# Mutating a minibinder against an Alcaligenaceae DUF2730 family protein

The target is a DUF2730 family protein from Alcaligenaceae.

Target sequence: MSIEDLRWGVGLLQWLVMGAIALYAHLMGRNAANAAEVAALRQQLAALEEHVRHLPDQELVHDLAGDVKAVKATLDALREALVPLTTTVDRINNYLLNNK

Starting binder sequence: DEAEEFLERAIEVFKAAGEFNARILARIERRLEAHPGVSPEVIEAAKEATALNEKASSSIVRNIEEQLEEVRRAKAAAQ

Structure prediction before any mutation:
Amino acid sequence: MSIEDLRWGVGLLQWLVMGAIALYAHLMGRNAANAAEVAALRQQLAALEEHVRHLPDQELVHDLAGDVKAVKATLDALREALVPLTTTVDRINNYLLNNK
Amino acid sequence: DEAEEFLERAIEVFKAAGEFNARILARIERRLEAHPGVSPEVIEAAKEATALNEKASSSIVRNIEEQLEEVRRAKAAAQ
């Protein structure tokens, strides 16, 4: 058994592991960017809600508060949907490492 | 493949959520613009939320579509 045969085989395995780690890190980075954009929207909705609370017409405030709450609920659902994306990346990584 | 099916489903969910949010934000803007006592600052805040929703929705969908393409490439390479 030559040293180059062993070294080539170890290099190939390391390349596959590094590829899986790089793919995982890339997908995690994109999921983090998605979360930041959702957070920016939540922050703007909070600002909008505060503006609406200071309006002089309380019937308008009541109507708009309901609409803002609906958008915030949808954003919370989107945040929960991002969790399965992270789990899917973990499953792909485990599959590659576990040689299945 | 589970990963491919999951990502296709995610694209549908995030597109639908973006459209729902856009519809509600448009209603908020209409009510604010129709009401005589609303200051321009409040209307501008609502318009900024609409812009952020559009940006977030298209960015998320695009990122998921790119992830789907990467899974398809990895699957093809394994075949």

All structures and binding outcomes here come from computed predictions, not measurements.

Candidate 1. The starting binder receives aspartate in place of Glu48 and tyrosine in place of Gln67, both in helix 2. Affinity is expected to stay about the same. Neither version can be placed reliably on the target, so there are no contacts to compare, and the starting design remains the reference.

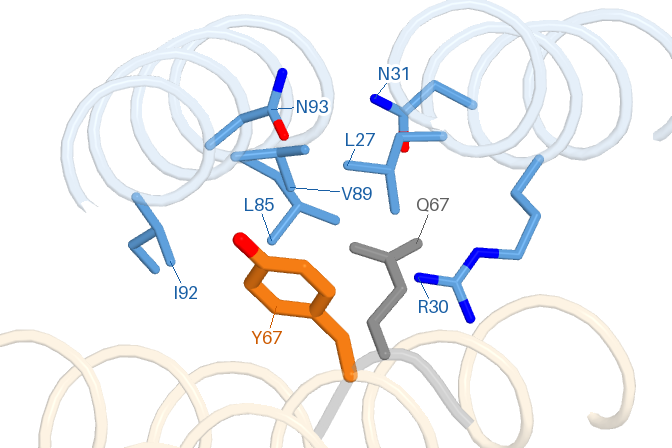
Tyrosine (orange) in place of binder Gln67 (gray), with target residues in blue, including Arg30, Asn31 and Val89. Only one of the repeated predictions is pictured each time, with dashes for its possible hydrogen bonds; the text goes by what most predictions agree on, which may be fewer bonds.

Candidate 2. Glutamine in place of Ala10, in helix 1, is expected to enhance affinity greatly. The binder now adopts a credible pose, with Gln10 resting against target Leu85. The longer side chain may reach a surface that alanine cannot, although one contact hardly explains so large a change. This becomes the reference.

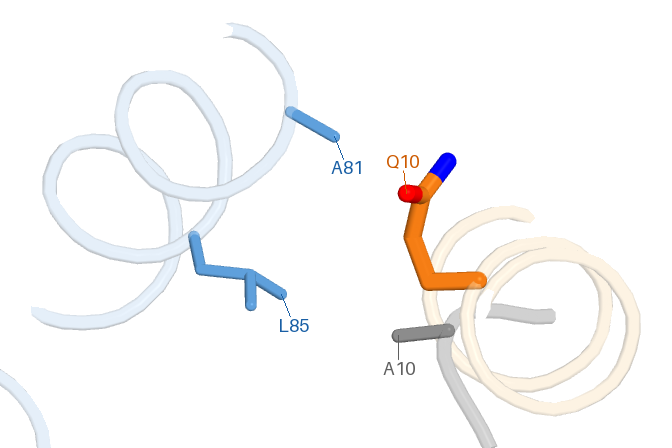
Glutamine in place of Ala10, with target Ala81 and Leu85.

Candidate 3. Helix 2 takes asparagine in place of Ser59 and methionine in place of Gln67, a pair expected to reduce affinity. Ser59 hydrogen-bonds to target Asn34 and Glu37, whereas asparagine keeps only the Glu37 bond. Gln67 merely grazes the target, while methionine settles against target Leu27. The missing bond is a plausible cost, but this pair cannot separate the two effects.

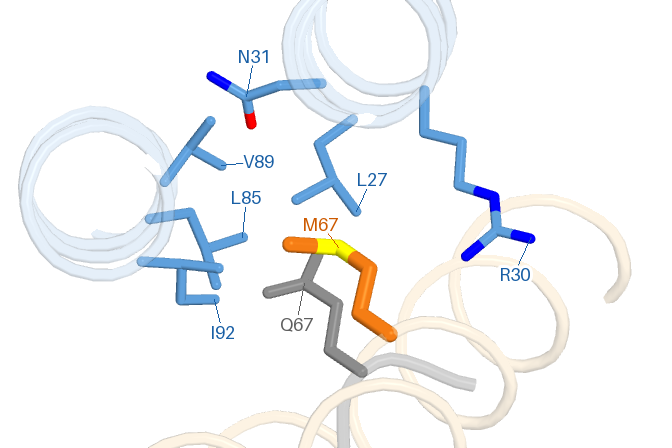
Methionine in place of Gln67, with target residues including Leu27, Arg30 and Leu85.

Candidate 4. With isoleucine in place of Phe6 and arginine in place of Ile24, both in helix 1, predicted affinity falls. Position 6 gives up its packing against target Pro84 and only brushes target Thr88. Arg24 keeps the contact with target Val71 and forms a salt bridge to target Asp67, yet that favorable pairing does not rescue the candidate.

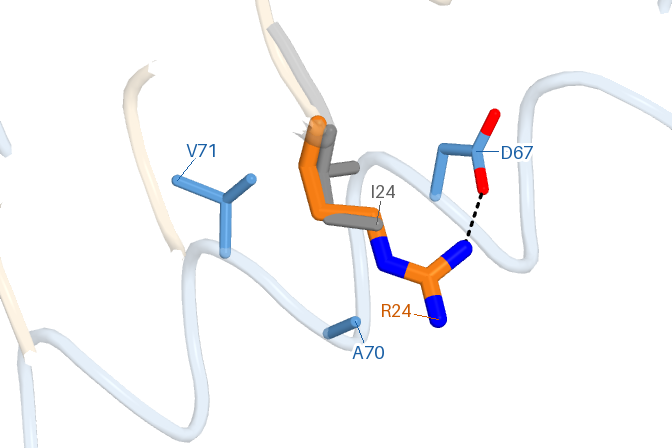
Arginine in place of Ile24, with target Asp67, Ala70 and Val71.

Candidate 5. On its own, asparagine in place of Ser59 is expected to reduce affinity. Again the hydrogen bond to target Glu37 survives and the one to target Asn34 disappears; binder Phe20 also leaves target Thr74. Serine's small hydroxyl seems better suited than an amide to linking the two polar partners.

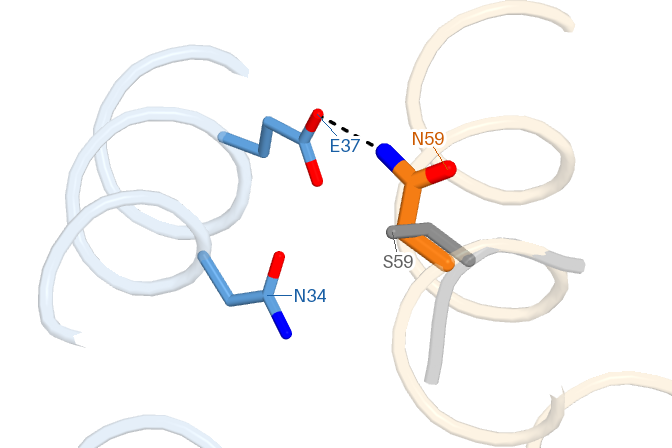
Asparagine in place of Ser59, with target Asn34 and Glu37 and the old binder overlaid on the new pose.

Candidate 6. This candidate has tyrosine in place of Phe6, methionine in place of Phe14, leucine in place of Arg31 and methionine in place of Glu48. The set is expected to reduce affinity sharply, and no dependable pose remains. In the reference, Phe14 covers a hydrophobic patch of target Leu78, Ala81, Leu82 and Leu85, and Arg31 forms a salt bridge with target Asp67. Either loss could matter, as could disturbing the contacts of Phe6 with target Pro84 and Glu48 with target Gln44.

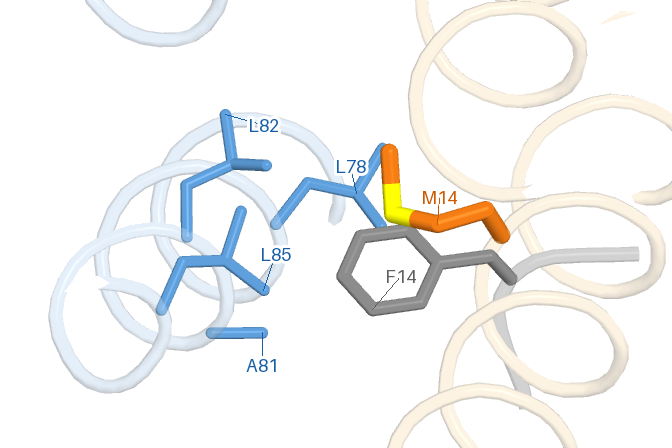
Methionine in place of Phe14, with target Leu78, Ala81, Leu82 and Leu85.

Candidate 7. Glutamate in place of Arg31, with glutamine in place of Glu48, is expected to reduce affinity. The two positions still touch target Leu64 and Gln44, respectively, but the salt bridge to target Asp67 is gone, as is binder Phe20's contact with target Thr74. Reversing a positive charge beside an acidic stretch of the target is the likelier cause, though it is not tested alone.

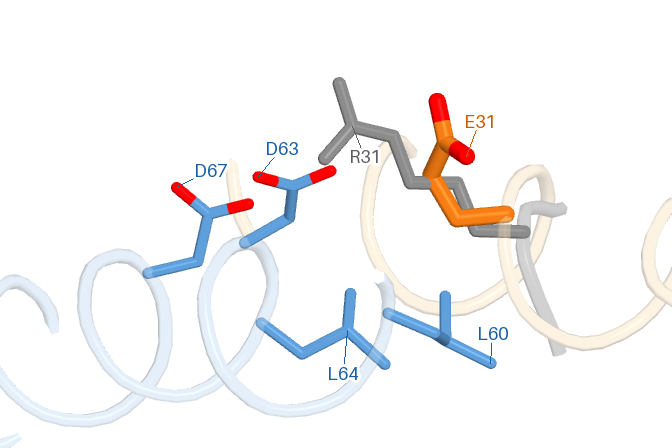
Glutamate in place of Arg31, with target Leu60, Asp63, Leu64 and Asp67.

Candidate 8. Putting aspartate in place of Ser59 is expected to reduce affinity. Both of serine's hydrogen bonds vanish, and a negative charge now sits close to target Glu37. Binder Lys55 gains a salt bridge to that glutamate, apparently too little to offset the lost bonds and likely repulsion.

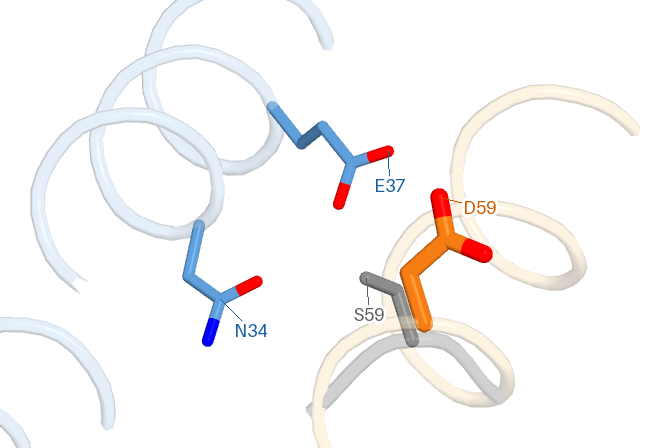
Aspartate in place of Ser59, with target Asn34 and Glu37.

Candidate 9. The mutations are glutamine in place of Phe6, leucine in place of Phe14, tryptophan in place of Ile60 and glutamate in place of Gln67. Predicted affinity drops steeply, and the binder's placement becomes uncertain. Two aromatic rings that lie on the target are removed, and tryptophan may be too bulky where Ile60 meets target Asn34. No single mutation can be blamed.

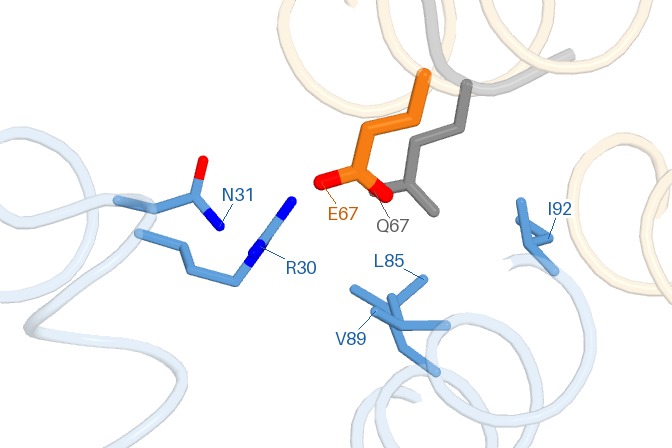
Glutamate in place of Gln67, with target residues including Arg30, Asn31 and Leu85.

Candidate 10. Arginine in place of Ala45, early in helix 2, is expected to reduce affinity. Alanine's backbone hydrogen bond to target Gln44 gives way to packing against target Ala47, Leu48 and His51, plus a hydrogen bond to that histidine. Binder Glu48 gains a bond to target Gln44, while binder Phe20 loses target Thr74. With so much gained, the contacts do not readily explain the result.

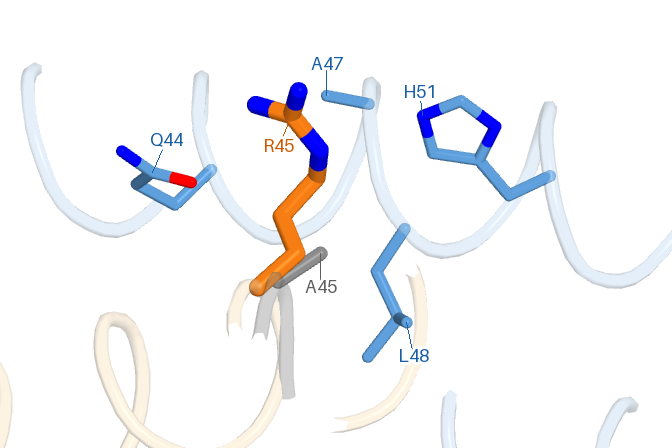
Arginine in place of Ala45, with target Gln44, Ala47, Leu48 and His51.

Candidate 11. Here the binder carries leucine in place of Phe20, aspartate in place of Glu48, histidine in place of Asn53 and glutamate in place of Ile60. Together they are expected to reduce affinity greatly, leaving no trustworthy pose. In the reference, Phe20 lies against target Ala70 and Thr74, and the other three meet target Gln44, Leu41 and Asn34, respectively. Disturbing packing on both helices at once may be more than the interface tolerates.

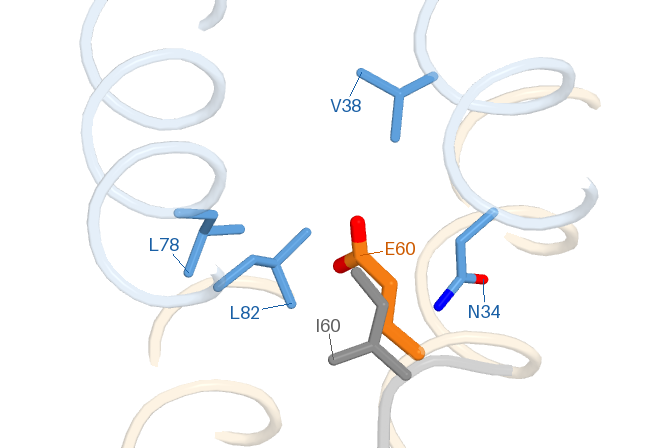
Glutamate in place of Ile60, with target Asn34, Val38, Leu78 and Leu82.

Candidate 12. Valine in place of Ile24, with glutamate in place of Lys75, is expected to enhance affinity. Valine keeps isoleucine's contacts with target Asp67 and Val71, and neither residue at position 75 touches the target consistently. Elsewhere, binder Arg27 gains a salt bridge to target Asp63, binder Arg31 reaches target Leu60 and binder Ala74 meets target Tyr95, while binder Gln10 leaves target Leu85. A small shift in how the binder sits may explain the gain. Both mutations enter the reference.

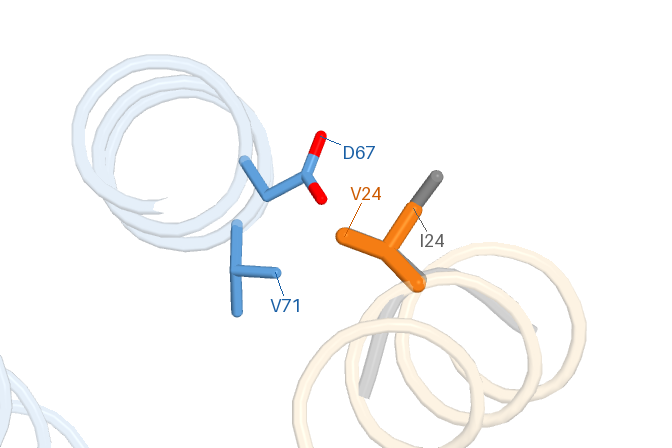
Valine in place of Ile24, with target Asp67 and Val71.

Candidate 13. This candidate combines isoleucine in place of Val13, valine in place of Ala56, aspartate in place of Asn63 and methionine in place of Gln67. The combination is expected to enhance affinity. Ile13, like the valine before it, has no lasting target contact. Val56 keeps target Glu37 and adds target Val38, and Met67 trades a hydrogen bond to target Asn31 for packing against target Leu85. Binder Asp63 also gives up target Asn31, but retains the bond to target Asn34 and gains a salt bridge to target Arg30. Binder Ser59 switches a hydrogen bond from target Glu37 to that same arginine. Charge pairing and added hydrophobic contact may both contribute, and all four mutations join the reference.

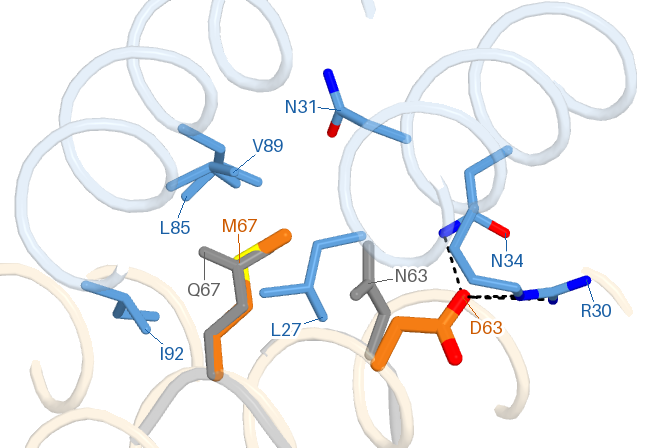
Methionine in place of Gln67 and aspartate in place of Asn63, with target residues including Arg30, Asn31, Asn34 and Leu85.

Candidate 14. With leucine in place of Val42 and arginine in place of Ala45, expected affinity is essentially unchanged. Val42 touches only target His51, while leucine also reaches target Leu48 and Leu55. Arg45 leans on that histidine, and the backbone bond to target Gln44 is lost. The reference stays as it is.

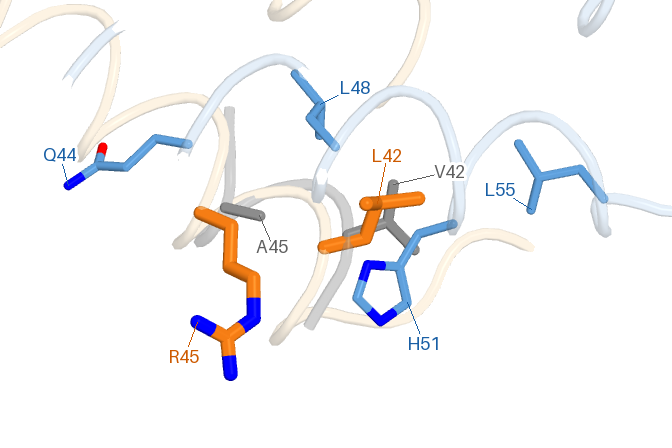
Leucine in place of Val42 and arginine in place of Ala45, with target Gln44, Leu48, His51 and Leu55.

Candidate 15. Leucine in place of Val42, alone, is expected to leave affinity much the same. It again adds target Leu48 and Leu55 to valine's contact with target His51, so extra hydrophobic contact here brings no evident benefit. The mutation is not kept.

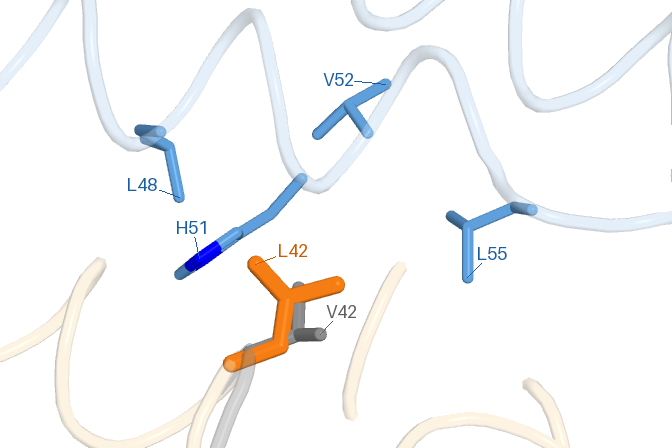
Leucine in place of Val42, with target Leu48, His51, Val52 and Leu55.

Candidate 16. Helix 1 takes serine in place of Phe6 and lysine in place of Ile28, which is expected to reduce affinity severely. No reliable pose emerges. In the reference, Ile28 nestles against target Leu64, Asp67 and Val68, a largely hydrophobic site where burying a charge could be costly despite the nearby aspartate. Serine also removes the ring that covers target Pro84, so either mutation may be responsible.

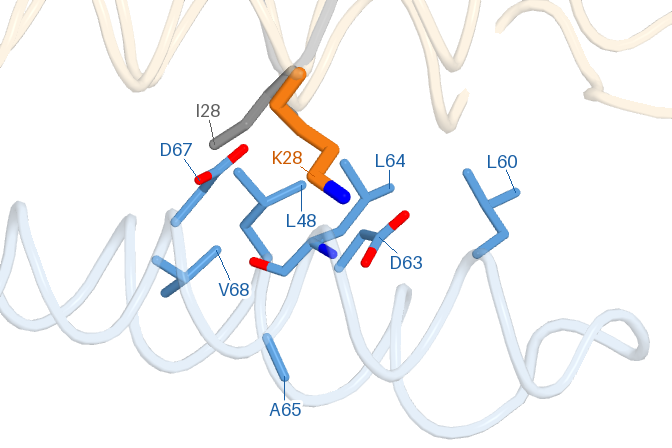
Lysine in place of Ile28, overlaid on the earlier design's pose, with target residues including Leu64, Asp67 and Val68.

Candidate 17. The binder receives glutamine in place of Phe6, aspartate in place of Phe20, tyrosine in place of Leu52 and glycine in place of Ala74. A large reduction in affinity is expected. Gln6 exchanges packing against target Pro84 for a hydrogen bond to target Thr88, and Tyr52 keeps target Ala40 and Leu41 while bonding to target Glu37. Asp20 loses target Ala70, Gly74 loses target Tyr95, and binder Met67 parts from target Leu85. The new hydrogen bonds seem a poor substitute for the lost packing.

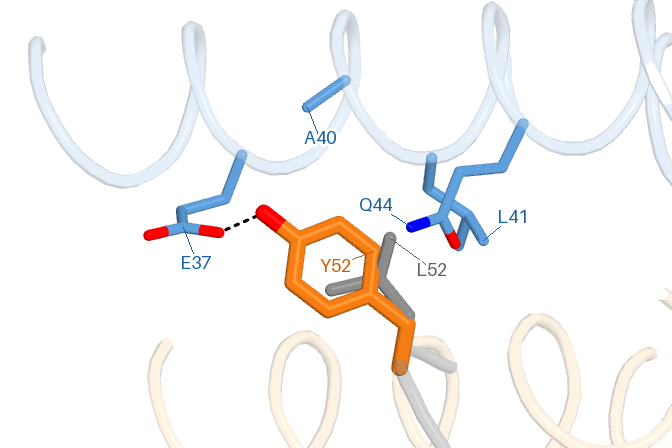
Tyrosine in place of Leu52, with target Glu37, Ala40, Leu41 and Gln44.

The best design overall is candidate 13, with predicted affinity far above that of the start. It carries Gln10, Ile13, Val24, Val56, Asp63, Met67 and Glu75.

Final binder sequence: DEAEEFLERQIEIFKAAGEFNARVLARIERRLEAHPGVSPEVIEAAKEATALNEKVSSSIVRDIEEMLEEVRRAEAAAQ

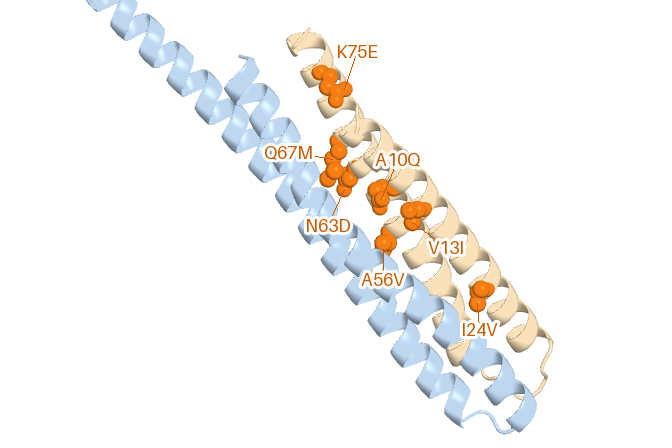
The final complex, with the target pale blue, the binder pale orange and side chains that differ from the start as orange spheres.

The predictions favor a binder that lays nonpolar side chains along the target's helices. On binder helix 1, this means aromatic rings at 6, 14 and 20, facing target Pro84, the Leu78 patch and Ala70, and branched aliphatic residues at 24 and 28, facing target Val71 and Leu64. Glutamine at 10 is the only mutation shown to help by itself, although its direct contact does not persist. On helix 2, the favored design sets Leu52, Val56 and Met67 against target Leu41, Val38 and Leu85.

Among polar positions, the predictions favor a small hydroxyl at 59 for target Asn34, an acid at 63 for target Arg30, and arginines at 27 and 31 for target Asp67 and Asp63. They disfavor asparagine or aspartate at 59, and show no gain from larger residues at 42 or 45. They also argue against replacing the interface phenylalanines, putting charges at 28 or 60, or reversing the charge at 31, though that evidence comes only from combined mutations.